User: The target is a bacterial calcium binding protein. Where does this nanobody sit on it?

Target sequence: MTPPNRAALAALVAEATVDCYNDSECVTGFYTMLDEHLVLPFQTFVSGTEVTVSGIDLTAEECIAVICVRGQWRQRIPILDLPLPTPPPAGAQWVEAYRHWLR

Starting nanobody: EVQLLESGGGLVQPGGSLRLSCAASGFPFEFHYMSWVRQAPGKGPEWVSGISPLDGTTYYADSVKGRFTISRDNSKNTLYLQMNSLRAEDTAVYYCAKGSLRGRRLSPAYRGQGTLVTVSS

Predicted starting complex, target first:
Amino acid sequence: MTPPNRAALAALVAEATVDCYNDSECVTGFYTMLDEHLVLPFQTFVSGTEVTVSGIDLTAEECIAVICVRGQWRQRIPILDLPLPTPPPAGAQWVEAYRHWLR
Amino acid sequence: EVQLLESGGGLVQPGGSLRLSCAASGFPFEFHYMSWVRQAPGKGPEWVSGISPLDGTTYYADSVKGRFTISRDNSKNTLYLQMNSLRAEDTAVYYCAKGSLRGRRLSPAYRGQGTLVTVSS
Repeated sequence: MTPPNRAALAALVAEATVDCYNDSECVTGFYTMLDEHLVLPFQTFVSGTEVTVSGIDLTAEECIAVICVRGQWRQRIPILDLPLPTPPPAGAQWVEAYRHWLR
Repeated sequence: EVQLLESGGGLVQPGGSLRLSCAASGFPFEFHYMSWVRQAPGKGPEWVSGISPLDGTTYYADSVKGRFTISRDNSKNTLYLQMNSLRAEDTAVYYCAKGSLRGRRLSPAYRGQGTLVTVSS
């Protein structure tokens, strides 16, 4: 098994956190990369229910969250709790870089 | 393609008021965080205010808190900044931006062309 994704993830982390001096700035950096590169909308399943991921937010608690929509139902879900579909949307590598950085 | 167009800037005396508008298109405006960023002559960009989707939670830089009010009208895809009690240090080009820019450099791909606000006696 070749794990090229570890080096690629480190490079993405470095790019997202350039010029960052604390964790808050780094989270804002990952939010910016996700806002720029994660292609929306996309479909996924949350607890067996299909939802459309239609937006992205950085909350007052500095949580990167997505806006999930089904009909009139709308919910903000932390992006790291969101099941990604197969195949994942373009830009999903930035979700994995954020997850990696939090290690 | 994301397009953002600011308007409402101008020359105003200290203590005056202005209302900035930003017309947005090319993305689902109602589901995105929106912000205002300003850049004074010879200075780097400064995040001014932001507003979350859904619950409409608002955020302000300390320098403008209590004087500026951000709002949005999702039916018109329009972001607003009501600026009251203006001071000379508020003189800047004001940019509407998609996404949060707290602590980040302003990117031209995610802002409009800007609208100039000049506060002078």

Reply: The site spans helices bearing the target's Tyr31 and Asp35, strands bearing Asp57, Ile67, Arg74 and Arg76, and nearby loops. All structures and binding effects described here are predicted rather than measured. Numbering is sequential along each chain, with no antibody scheme. Each nanobody mutant is compared with the reference, meaning the best design so far.

User: What does G99A do in CDR3?

Reply: Gly99 only grazes the target's Tyr31 and Asp35. The mutant scores below the starting design and has no reliable pose. There may be little room for a methyl group, or the loop may need glycine's flexibility.

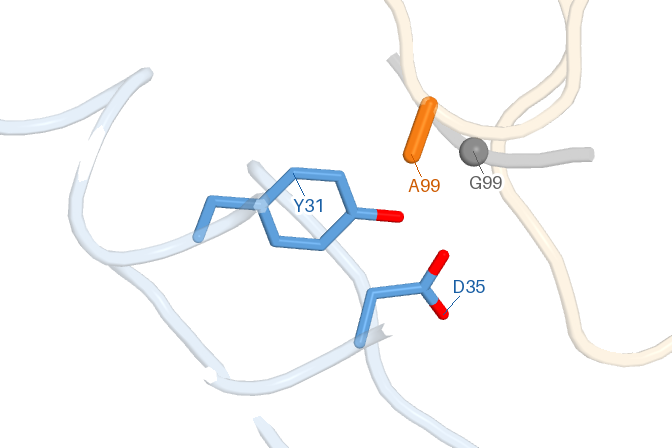
G99A near target Tyr31 and Asp35, with the old side chain gray, the new one orange and target residues blue. These views use one predicted model apiece and draw its polar contacts as dashes; the text goes by what most predictions agree on, which may be fewer bonds.

User: And L54F, in CDR2?

Reply: Leu54 rests against the target's Ile67 and Arg74. The modelled interface improves greatly, and this mutant becomes the reference. Phe54 keeps both partners and adds Gln75 and Arg76, probably because its broad ring covers more of the strand surface.

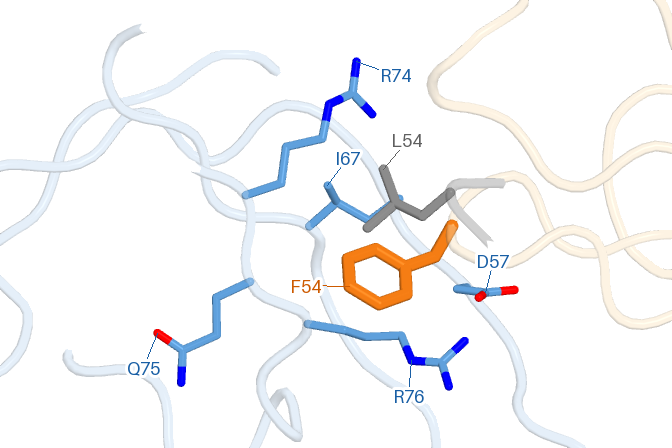
L54F with target Asp57, Ile67, Arg74, Gln75 and Arg76.

User: What about D55E next door?

Reply: Asp55 forms a salt bridge with the target's Arg76. This mutant scores far below the reference and cannot be placed with confidence. Since the charge is unchanged, glutamate's extra length is the likely problem.

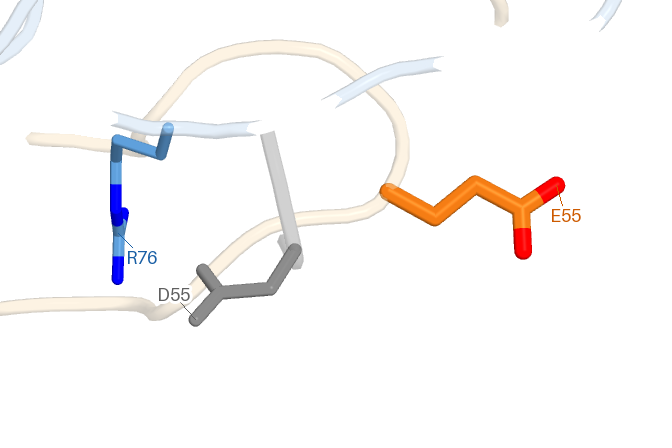
D55E overlaid on the reference pose, beside target Arg76.

User: How does F31T fare in CDR1?

Reply: Phe31 lies against the target's Ser54, Ile67, Val69 and Arg74. With threonine, the modelled interface deteriorates sharply. Thr31 merely brushes target Gly55, presumably leaving the hydrophobic patch uncovered. New contacts from binder Tyr33 to target Tyr31, and from binder Tyr59 to the target's Leu58 backbone, do not compensate.

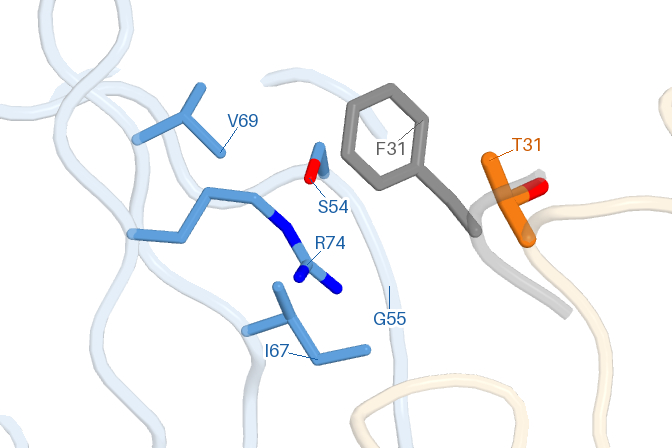
F31T with target Ser54, Gly55, Ile67, Val69 and Arg74.

User: What happens with S52E?

Reply: Ser52, in CDR2, hydrogen-bonds to the target's Asp57 and Arg76. The mutant scores far below the reference, with no dependable pose. A longer, negatively charged side chain could both crowd and repel that aspartate.

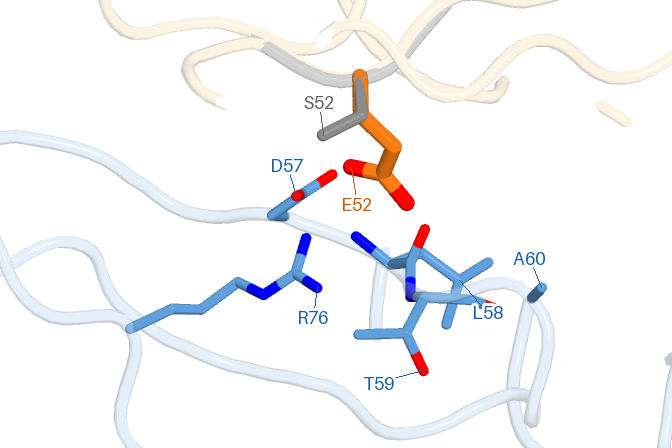
S52E overlaid on the reference pose, near target Asp57 and Arg76.

User: And G99R?

Reply: This replaces the glycine lightly touching target Tyr31 and Asp35. The modelled interface deteriorates severely, and no convincing pose emerges. Arginine could in principle pair with the aspartate, but this result and alanine's suggest that a side chain fits poorly here.

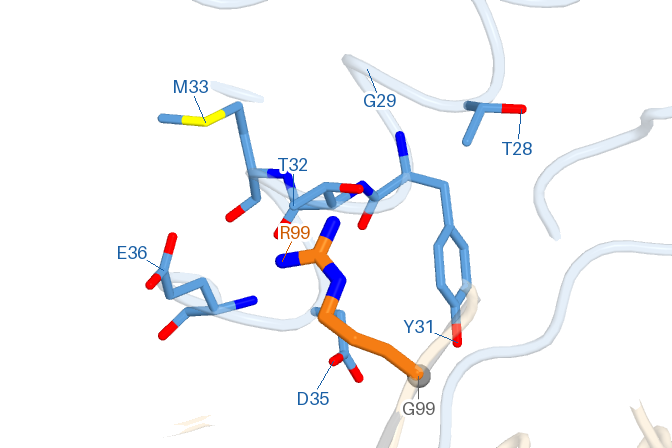
G99R overlaid on the reference pose, near target Tyr31, Thr32 and Asp35.

User: What does S52L do?

Reply: It removes the hydroxyl that bonds to target Asp57 and Arg76. The mutant scores far below the reference, and its placement is uncertain. Leucine is uncharged, so bulk or lost hydrogen bonds would explain both mutations here better than repulsion alone.

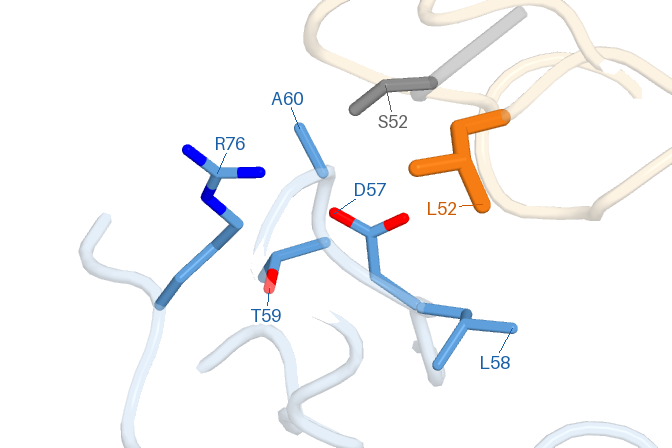
S52L with target Asp57, Thr59 and Arg76.

User: How about F31M?

Reply: The ring being replaced covers target Ser54, Ile67, Val69 and Arg74. The modelled interface deteriorates greatly. Of those partners Met31 keeps only Ser54, suggesting that the patch needs phenylalanine's shape as well as its hydrophobicity.

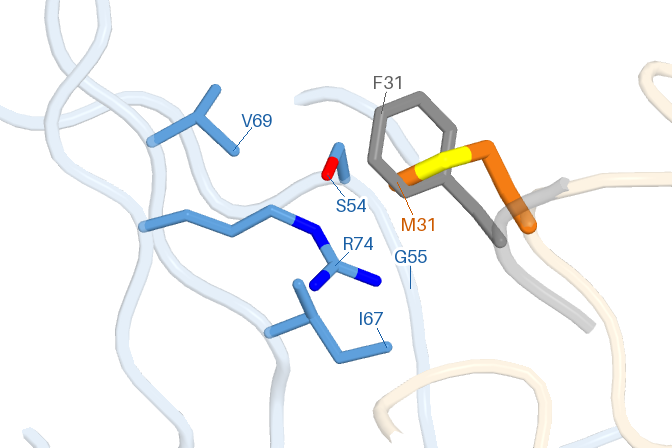
F31M with target Ser54, Ile67, Val69 and Arg74.

User: And R102Q, in CDR3?

Reply: Arg102 makes only glancing contact with target Thr28 and Leu58. The glutamine mutant scores below the reference. Gln102 just skims Thr28, and such faint contacts explain little, though losing a positive charge near an acidic surface may matter.

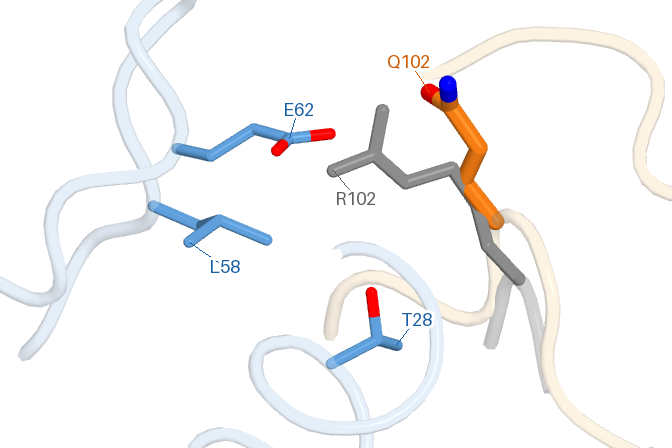
R102Q with target Thr28, Leu58 and Glu62.

User: What comes of S100V?

Reply: Ser100, also in CDR3, sits against the target's Tyr31. The modelled interface improves, so S100V joins L54F in the reference. Val100 touches the same tyrosine, and its nonpolar branches probably suit the ring better. Elsewhere, binder Tyr59 loses contact with target Thr59.

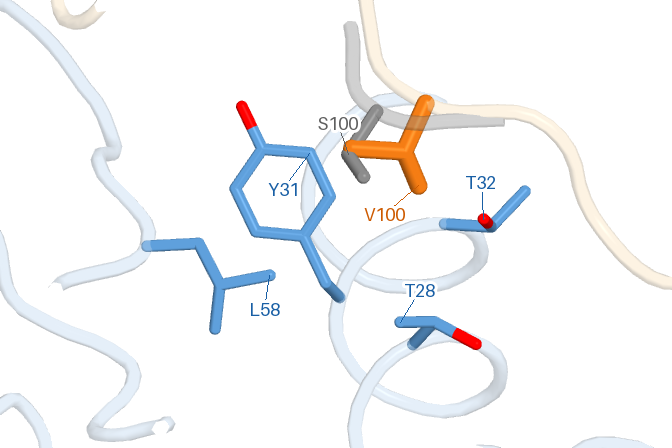
S100V with target Thr28, Tyr31, Thr32 and Leu58.

User: What about P53A?

Reply: Pro53, in CDR2, nestles against target Asp57 and Ile67. The mutant scores about level with the reference, which keeps proline. Ala53 makes a backbone hydrogen bond to Asp57. Binder Phe31 gains contact with target Gly55 and a backbone bond with Ile56, while binder Tyr33 meets target Leu58. These gains may offset the lost proline packing.

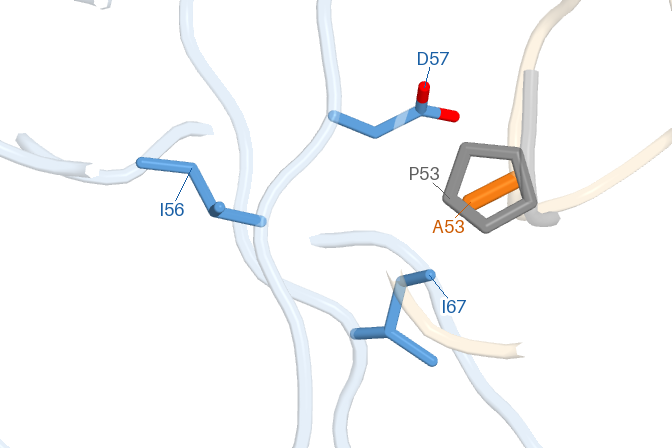
P53A with target Ile56, Asp57 and Ile67.

User: And F54L?

Reply: This restores leucine where Phe54 spans target Ile67, Arg74, Gln75 and Arg76. The modelled interface deteriorates steeply. Leu54 reaches only the first two, and the smaller footprint apparently outweighs a regained salt bridge between binder Glu30 and target Arg74.

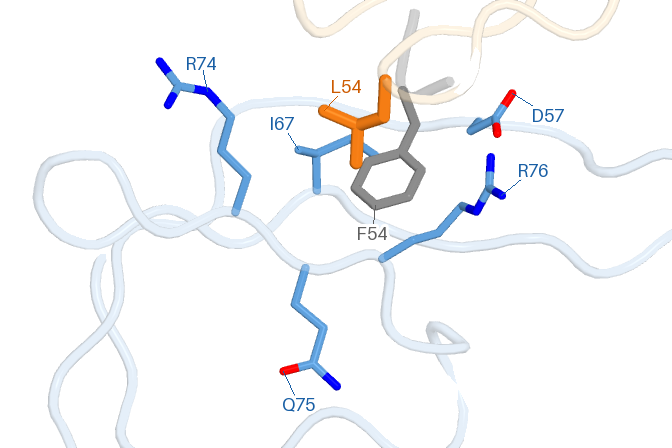
F54L with target Ile67, Arg74, Gln75 and Arg76.

User: How does R102Y compare?

Reply: In the current reference, Arg102 hydrogen-bonds to the target's Glu15 backbone and lies along Gly29 and Thr32. Tyrosine scores below it. Tyr102 settles on target Thr28 instead, and binder Phe31 picks up target Gly55. As with glutamine, arginine's reach or charge seems to be missed.

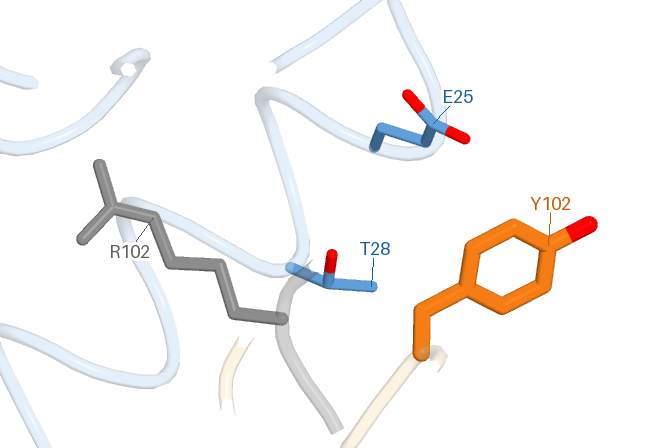
R102Y near target Glu25 and Thr28, with the earlier binder overlaid on the new pose.

User: What does F54M do?

Reply: It swaps out the ring contacting target Ile67, Arg74, Gln75 and Arg76. The mutant scores far below the reference. Met54 retains all those partners, and binder Glu30 pairs with Arg74, so the contacts do not explain the drop. A flexible chain may fit less snugly than a flat ring.

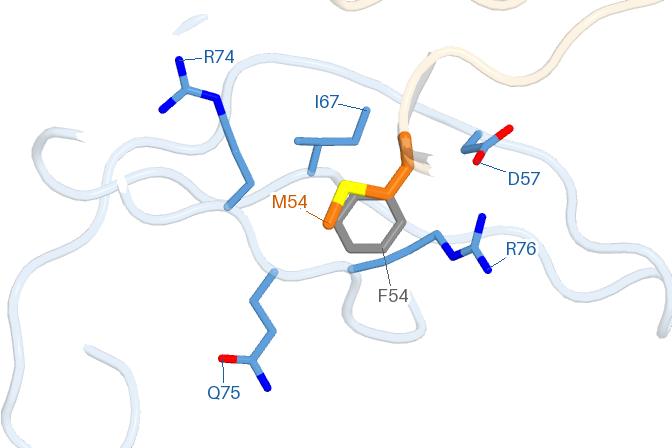
F54M with target Ile67, Arg74, Gln75 and Arg76.

User: And F54H?

Reply: Starting from the same Phe54 contacts, the modelled interface deteriorates, though less than with leucine or methionine. His54 holds target Ile67, Gln75 and Arg76 but loses Arg74, which pairs with binder Glu30. Binder Arg102 also bonds to the target's Ala16 backbone. Histidine's smaller, more polar ring plausibly acts as a partial substitute.

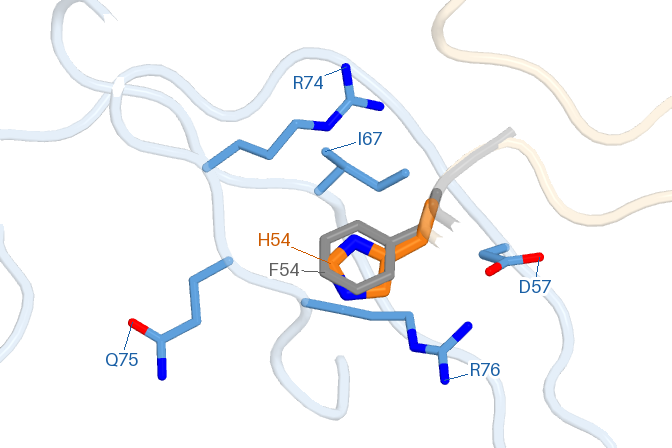
F54H with target Ile67, Arg74, Gln75 and Arg76.

User: What happens with H32R, in CDR1?

Reply: His32 scarcely reaches the target's Asp35. This mutant scores above the reference and replaces it. Arg32 forms a salt bridge with that aspartate and hydrogen-bonds to its backbone, so length and positive charge likely both help. Binder Phe31 also gains contact with target Gly55 and a backbone bond with Ile56.

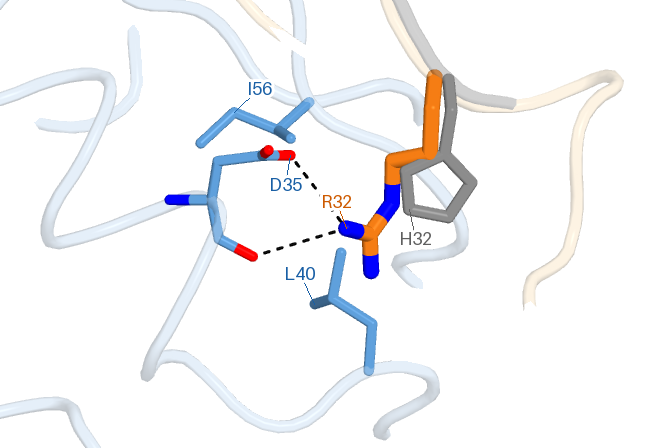
H32R with target Asp35, Leu40 and Ile56.

User: And P53R?

Reply: Pro53 still rests on target Asp57 and Ile67. The modelled interface deteriorates drastically, leaving no trustworthy pose. Given that alanine is tolerated, arginine is probably too large for this spot.

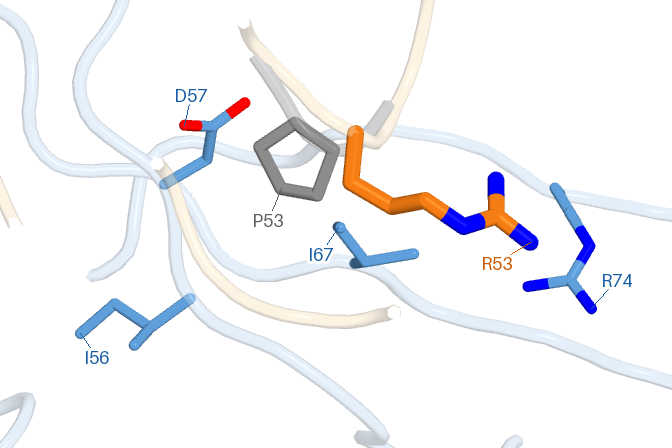
P53R with target Ile56, Asp57, Ile67 and Arg74.

User: Which design is best overall?

Reply: The mutant combining H32R, L54F and S100V. It scores far above the start, and its interface is predicted with confidence.

Final sequence: EVQLLESGGGLVQPGGSLRLSCAASGFPFEFRYMSWVRQAPGKGPEWVSGISPFDGTTYYADSVKGRFTISRDNSKNTLYLQMNSLRAEDTAVYYCAKGVLRGRRLSPAYRGQGTLVTVSS

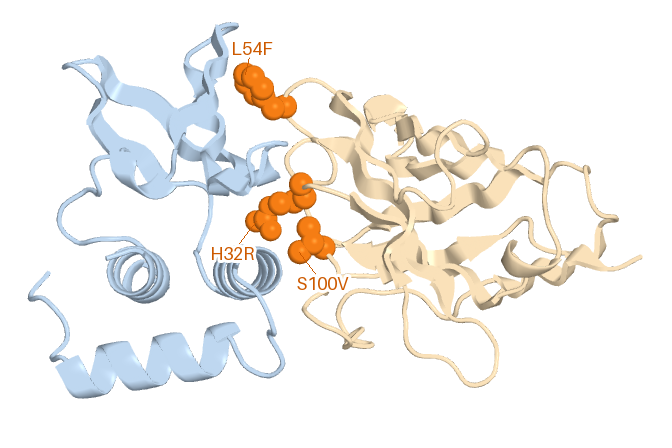
The final complex, with the target pale blue, the binder pale orange and the side chains changed by H32R, L54F and S100V as orange spheres.

User: So what does this target want from a binder?

Reply: Over the target's strands, the predictions favor phenylalanine at binder positions 31 and 54, both bearing on target Ile67. Nearby they favor compact binder residues: Ser52 bonding to target Asp57, proline or alanine at 53, and Asp55 pairing with target Arg76.

On the helical side, they favor the binder's Arg32 reaching target Asp35, nonpolar Val100 against target Tyr31, and Arg102 extending to the target's backbone at Glu15 and Ala16.

They argue against adding a side chain at binder position 99, enlarging 52 or 55, putting a bulky residue at 53, or giving up Arg102 or either phenylalanine ring.